# Substitutions in a helical minibinder against a fungal acyl carrier protein

Target, a fungal acyl carrier protein: MFRLALRAAPRYVRPVAVPRAMAVRAYSAASLTKEDVTSRVLDVLKSFEKVDASKLAPTSEFTADLGLDSLDAVEVVMAIEEEFAIEIPDAEADAIDSVDKAIEYVIKTPEAH

Starting binder, 83 residues: ESERQRERRERVERGKRALREYMTALAKKRIVALRLGASARLLRDIQALFDEVREAYKRATPDTPDAEIERLAERVRRLLAAQ

Computed backbone of the complex, before any changes:
């Protein structure tokens, strides 16, 4: 199954299995800052054509504030998995319905990079 | 919590897990279908089935018939196999 953004510049499955190269570089940048995660999550949301960037904020709710339906919300979570090279279990993905919840999940996930 | 209550909660969790997997698979199908330029009919069928699965997920109880979940699973499998 492909994980493609609907945009012309998709971010496909990243090669997350390059541990030695990651270990060398990641030592100096191993921790993701909240600022970096926030910026990258917002950029993922901006890639969705339905999303009005002027309404996009760290507190934005996918449905209520951004107008995304439940299928769109699943697609957003999949795009976040791709961006940070993680797999979010379906039970946890179900609870991610806002930008800040996505940020919090990524921050607490050790393998995110 | 009694053993019977635990068994009922676990049944609901299994059913919901299956239904969530179907929703994820349908979302992945939509992404691929859009990239390949699929017909409006296929896109509508994906959305309609997703909505049905989501409603079943929201309403799942320990008493939800296994046959209801299996009927949805069959329809999902057929749709995923469609081009």

The site was largely helical, with the target's Ser70 and hydrophobic Leu71, Val74 and Met78 set among the acidic Asp72, Glu75, Asp90 and Asp94. The binder lay across it using helices 1 and 2. Every complex described here was modelled, so structures and outcomes alike are predictions rather than measurements. All substitutions were in the binder, and each mutant was made from and compared with the baseline, the best design up to that point.

## 1. Lys29Asn

Lys29, on helix 1, had no consistent contact with the target. Replacing it with asparagine was predicted to be deleterious, and the mutant could not be placed reliably. The contacts do not explain this, although asparagine's low helix propensity may have mattered.

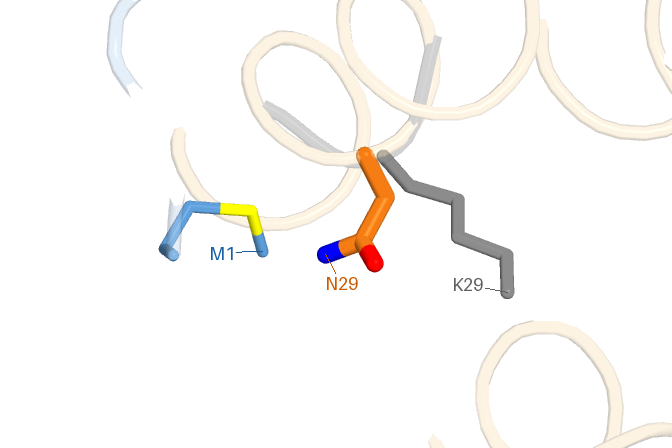
Lys29Asn, with the old side chain in gray, the new one in orange and the target's Met1 in blue. These views use one predicted model apiece and draw its polar contacts as dashes; the discussion ignores those that don't recur across predictions.

## 2. Arg20Met and Phe50Leu

Arg20 on helix 1 rested against the target's Asp90 and Ala91, while Phe50 on helix 2 covered its Ser70, Leu71 and Val74. With both replaced, the modelled interface deteriorated and the binder's position became uncertain. Either the lost charge or the smaller hydrophobic side chain could have been responsible.

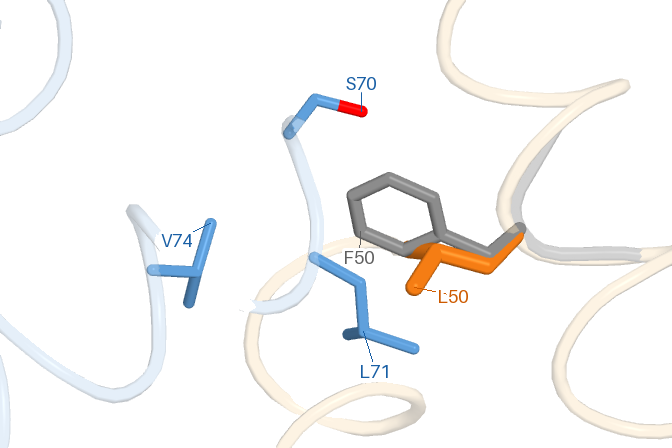
Phe50Leu beside the target's Ser70, Leu71 and Val74.

## 3. Arg30Leu

From helix 1, Arg30 lay against the target's Leu71 and formed salt bridges with Asp72 and Glu75. Leucine here was predicted to be neutral and was not kept. It made no lasting contact, but the binder adopted a different pose, which may have offset the missing salt bridges.

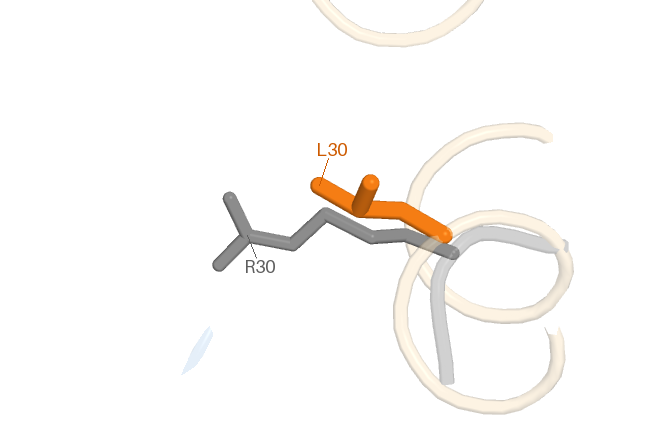
Arg30Leu on the binder.

## 4. Glu21Ser and Phe50Val

Glu21 on helix 1 held its negative charge near the target's Asp90, and Phe50 sat over the Leu71 and Val74 patch. This pair of substitutions was deleterious in the prediction, leaving no well-defined complex. Serine should have eased the repulsion, so I suspect valine was too short, though neither was tested alone.

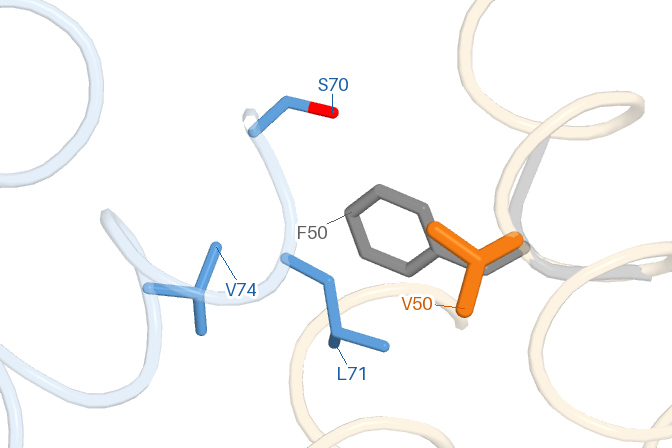
Phe50Val with target residues Ser70, Leu71 and Val74.

## 5. Arg20Leu and Ala27Lys

Arg20 met the target at Asp90 and Ala91, and Ala27, further along helix 1, touched its Val74. The modelled interface deteriorated, with no dependable placement of the binder. Lysine may have been too bulky for alanine's space, and leucine also removed a charge suited to this acidic surface.

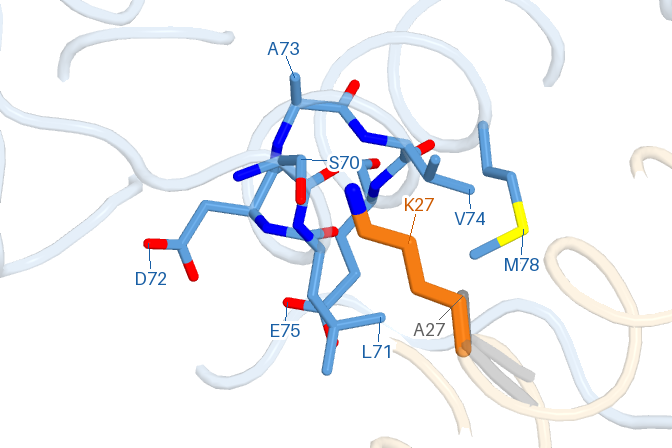
Ala27Lys with the target's Ser70 through Glu75 and Met78.

## 6. Thr24Gly

Thr24, on helix 1, only grazed the target's Val74 and Asp90. Glycine was predicted to be deleterious, and no convincing pose emerged. It offers no side chain for packing and probably made the helix more flexible.

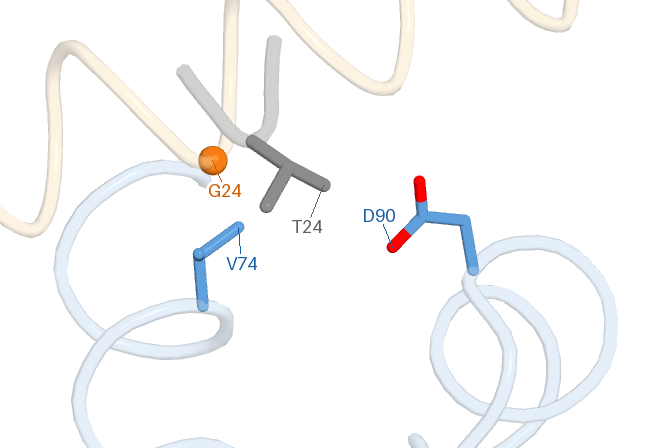
Thr24Gly near the target's Val74 and Asp90.

## 7. Phe50Asp and Tyr57Asp

On helix 2, Phe50 covered the hydrophobic patch and Tyr57 hydrogen-bonded to the target's Asp94. With aspartate at both positions, the modelled interface deteriorated. The binder had no reliable orientation, plausibly because aromatic contacts had given way to negative charges facing an acidic target.

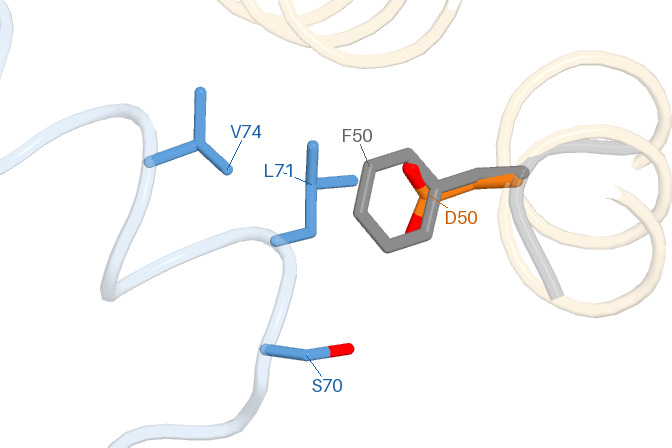
Phe50Asp alongside the target's Ser70, Leu71 and Val74.

## 8. Thr24Glu

This substitution put a longer, acidic side chain where Thr24 had brushed the target's Val74 and Asp90. It was predicted to be beneficial, and the mutant became the baseline.

Glu24 packed against the target's Met78, despite lying near the like charges of Glu81 and Asp90. As the pose shifted, binder Arg20 gained a salt bridge to Asp94 and binder Ala27 reached Leu71, while Arg54 on helix 2 lost its hydrogen bond to the target's Ser70. The longer reach and new contacts apparently outweighed the repulsion.

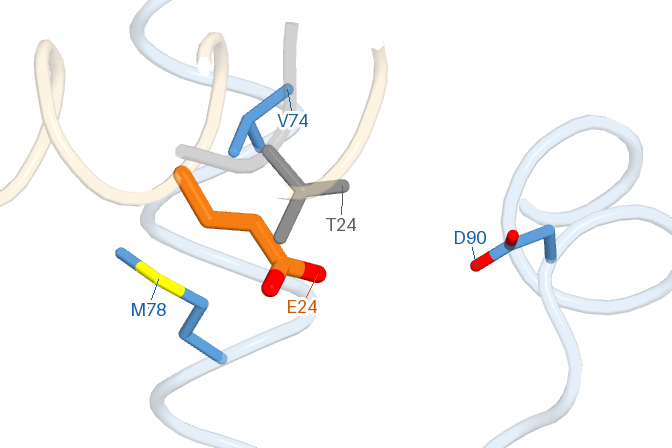
Thr24Glu with the target's Val74, Met78 and Asp90.

## 9. Arg30Tyr

In the new baseline, Arg30 still leaned on the target's Leu71 and paired with Asp72 and Glu75. Tyrosine made the modelled interface deteriorate sharply, and the pose became uncertain. Its hydroxyl can donate a hydrogen bond, but that was probably a poor replacement for a positive charge between carboxylates.

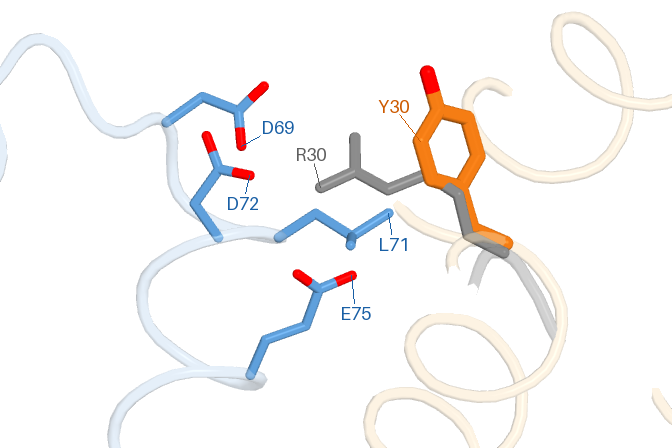
Arg30Tyr among the target's Asp69, Leu71, Asp72 and Glu75.

## 10. Arg30Phe

Phenylalanine replaced the same salt-bridging arginine beside the target's Leu71. The prediction was strongly deleterious, with no trustworthy placement. As with tyrosine, the lost charge was the likely cause. Leucine had been tolerated, but in the earlier Thr24 background and with a different pose.

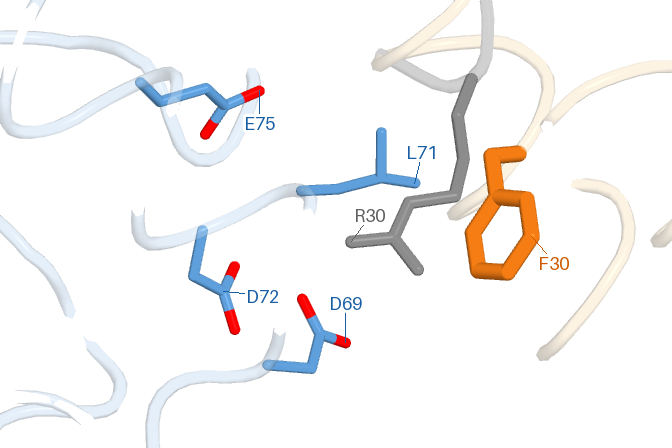
Arg30Phe with target residues Asp69, Leu71, Asp72 and Glu75.

## 11. Arg20Glu and Arg30Lys

Arg20 now touched the target's Asp90 and paired with Asp94, while Arg30 bridged to its Asp72 and Glu75. The modelled interface deteriorated greatly in this double mutant, which lacked a well-supported pose. Glutamate probably repelled the nearby aspartates, and lysine, though still positive, lacks arginine's broad guanidinium group. Their effects could not be separated.

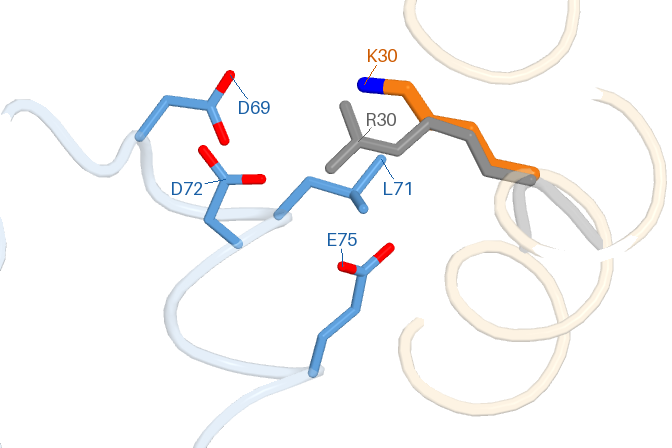
Arg30Lys near the target's Asp69, Leu71, Asp72 and Glu75.

## 12. Glu24Arg and Lys28Ala

Glu24 and Lys28, a turn apart on helix 1, both contacted the target's Met78, with Glu24 also close to its Glu81 and Asp90. Together the substitutions were predicted to be strongly beneficial, and both were carried forward.

Arg24 kept the Met78 packing and formed a salt bridge with Glu81, whereas Ala28 scarcely reached Met78. The binder shifted, restoring its Arg54 hydrogen bond to Ser70 and losing its Ala27 contact with Leu71. Turning repulsion into attraction is an appealing explanation, but alanine may also have helped by making room or stabilizing the helix.

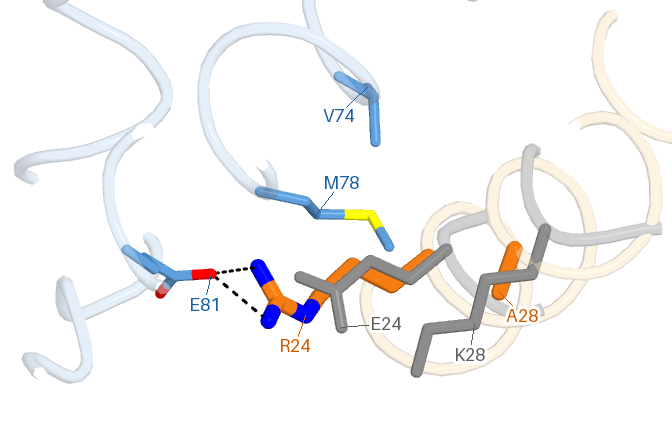
Glu24Arg and Lys28Ala with the target's Val74, Met78 and Glu81.

## 13. Arg54Asn

Arg54 both packed against the target's Ser70 and hydrogen-bonded to it. With asparagine, the modelled interface improved greatly, making this mutant the baseline. Asn54 kept a hydrogen bond to Ser70 without the packing, and the pose adjusted. A shorter side chain may have made that bond at a lower cost in flexibility, though the contacts alone do not account for so large a gain.

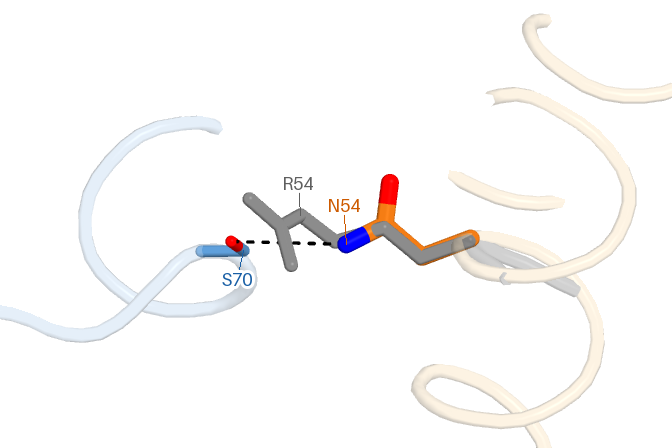
Arg54Asn beside the target's Ser70.

## 14. Leu36Ala and Phe50Pro

Leu36 on helix 1 had no regular partner on the target, whereas Phe50 lay over its Ser70, Leu71 and Val74. This combination was predicted to be highly deleterious, and the complex was poorly defined. Proline removed the aromatic ring and probably distorted helix 2, although losing Leu36 might also have affected the binder's fold.

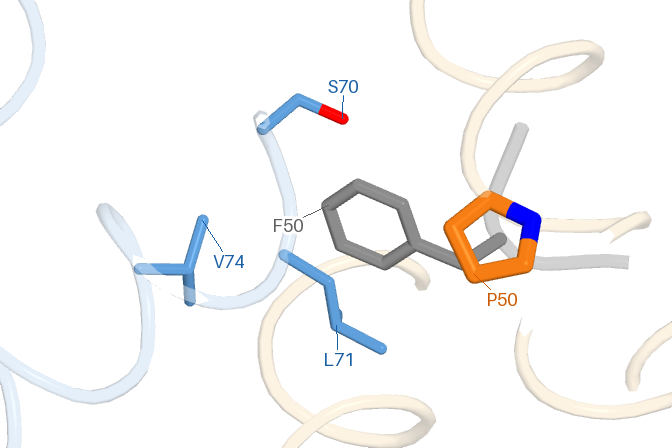
Phe50Pro with the target's Ser70, Leu71 and Val74.

## 15. Gln47Phe

Gln47, on helix 2, made only glancing contact with the target's Asp69 and Leu71. The modelled interface deteriorated markedly with phenylalanine, even though the ring packed against both residues. It may have shielded the loop residue Asp69 from water without offering its carboxylate a polar partner.

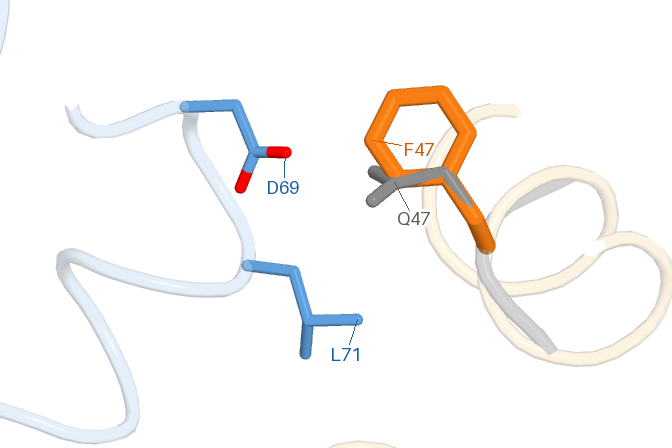
Gln47Phe next to the target's Asp69 and Leu71.

## 16. Ala27Thr

The methyl group of Ala27 sat against the target's Val74. Threonine was strongly deleterious in the prediction, and the binder could no longer be positioned with confidence. As the earlier mutant containing Lys27 also suggested, there was probably little room here, and a β-branched residue suits a helix less well.

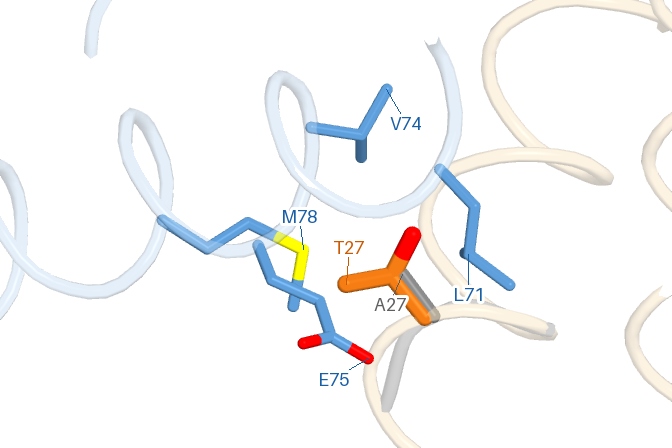
Ala27Thr among the target's Leu71, Val74, Glu75 and Met78.

## 17. Phe50His

Histidine put a smaller, polar ring where Phe50 contacted the target's Ser70, Leu71 and Val74. The modelled interface deteriorated. In a shifted pose, His50 still packed against Ser70 and Leu71, and it hydrogen-bonded to Ser70 and the Leu71 backbone, but it no longer touched Val74. The polar bonds apparently did not repay the lost hydrophobic cover.

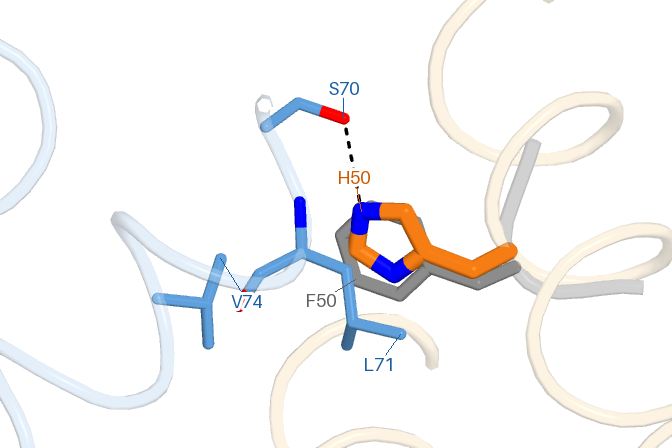
Phe50His beside target residues Ser70, Leu71 and Val74.

## 18. Arg35Ala

Arg35, on helix 1, just brushed Tyr12 in a target loop. Trimming it to alanine was predicted to be neutral, so the baseline was retained. The pose shifted and Ala35 had no persistent contact, suggesting that this peripheral position contributed little.

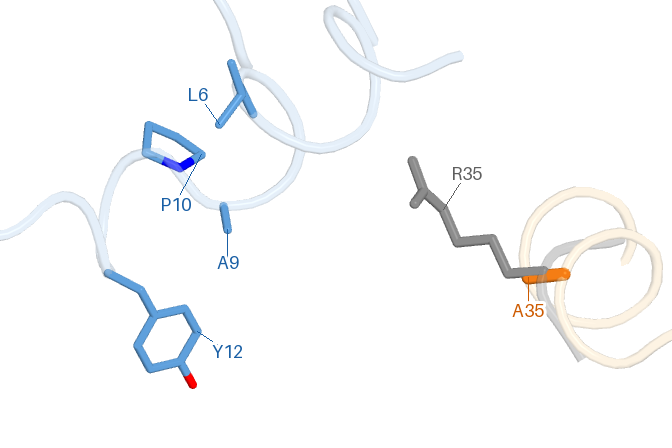
Arg35Ala with the target's Leu6, Ala9, Pro10 and Tyr12.

## The best design and what the target favored

The best design was mutant 13, which differed from the start by Thr24Arg, Lys28Ala and Arg54Asn. It ranked far above the starting binder, and its interface was predicted with confidence.

Final sequence: ESERQRERRERVERGKRALREYMRALAAKRIVALRLGASARLLRDIQALFDEVNEAYKRATPDTPDAEIERLAERVRRLLAAQ

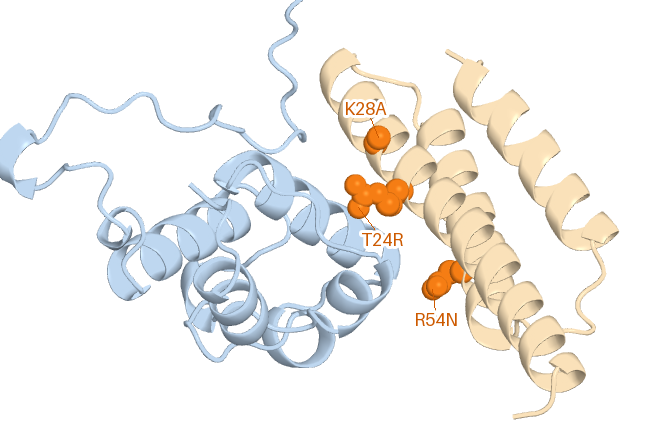
The whole final complex, with the target in pale blue, the binder in pale orange and the side chains that differ from the start as orange spheres.

The predictions favored a binder that covered the target's hydrophobic patch and met the surrounding acids with arginines. On helix 1, Arg20 paired with the target's Asp94, Arg24 with its Glu81, and Arg30 with its Asp72 and Glu75. The latter two also packed against Met78 and Leu71 respectively, using their length as well as their charge. A small Ala27 fitted against the target's Val74, and Ile31 rested on its Glu75. Arg24 and Ala28 were favored as a pair, since neither was tested alone.

On helix 2, the models preferred phenylalanine at 50 over the target's Leu71 and Val74, and a short, polar asparagine at 54 for its Ser70. Tyr57 hydrogen-bonded to the target's Asp94, although its contribution was never isolated. The predictions argued against bulk at 27, aromatic rings at 30, phenylalanine at 47, a polar ring at 50 and poor helix formers within the helices. Acidic residues at 20, 50 and 57 also looked best avoided, though that evidence came only from double mutants.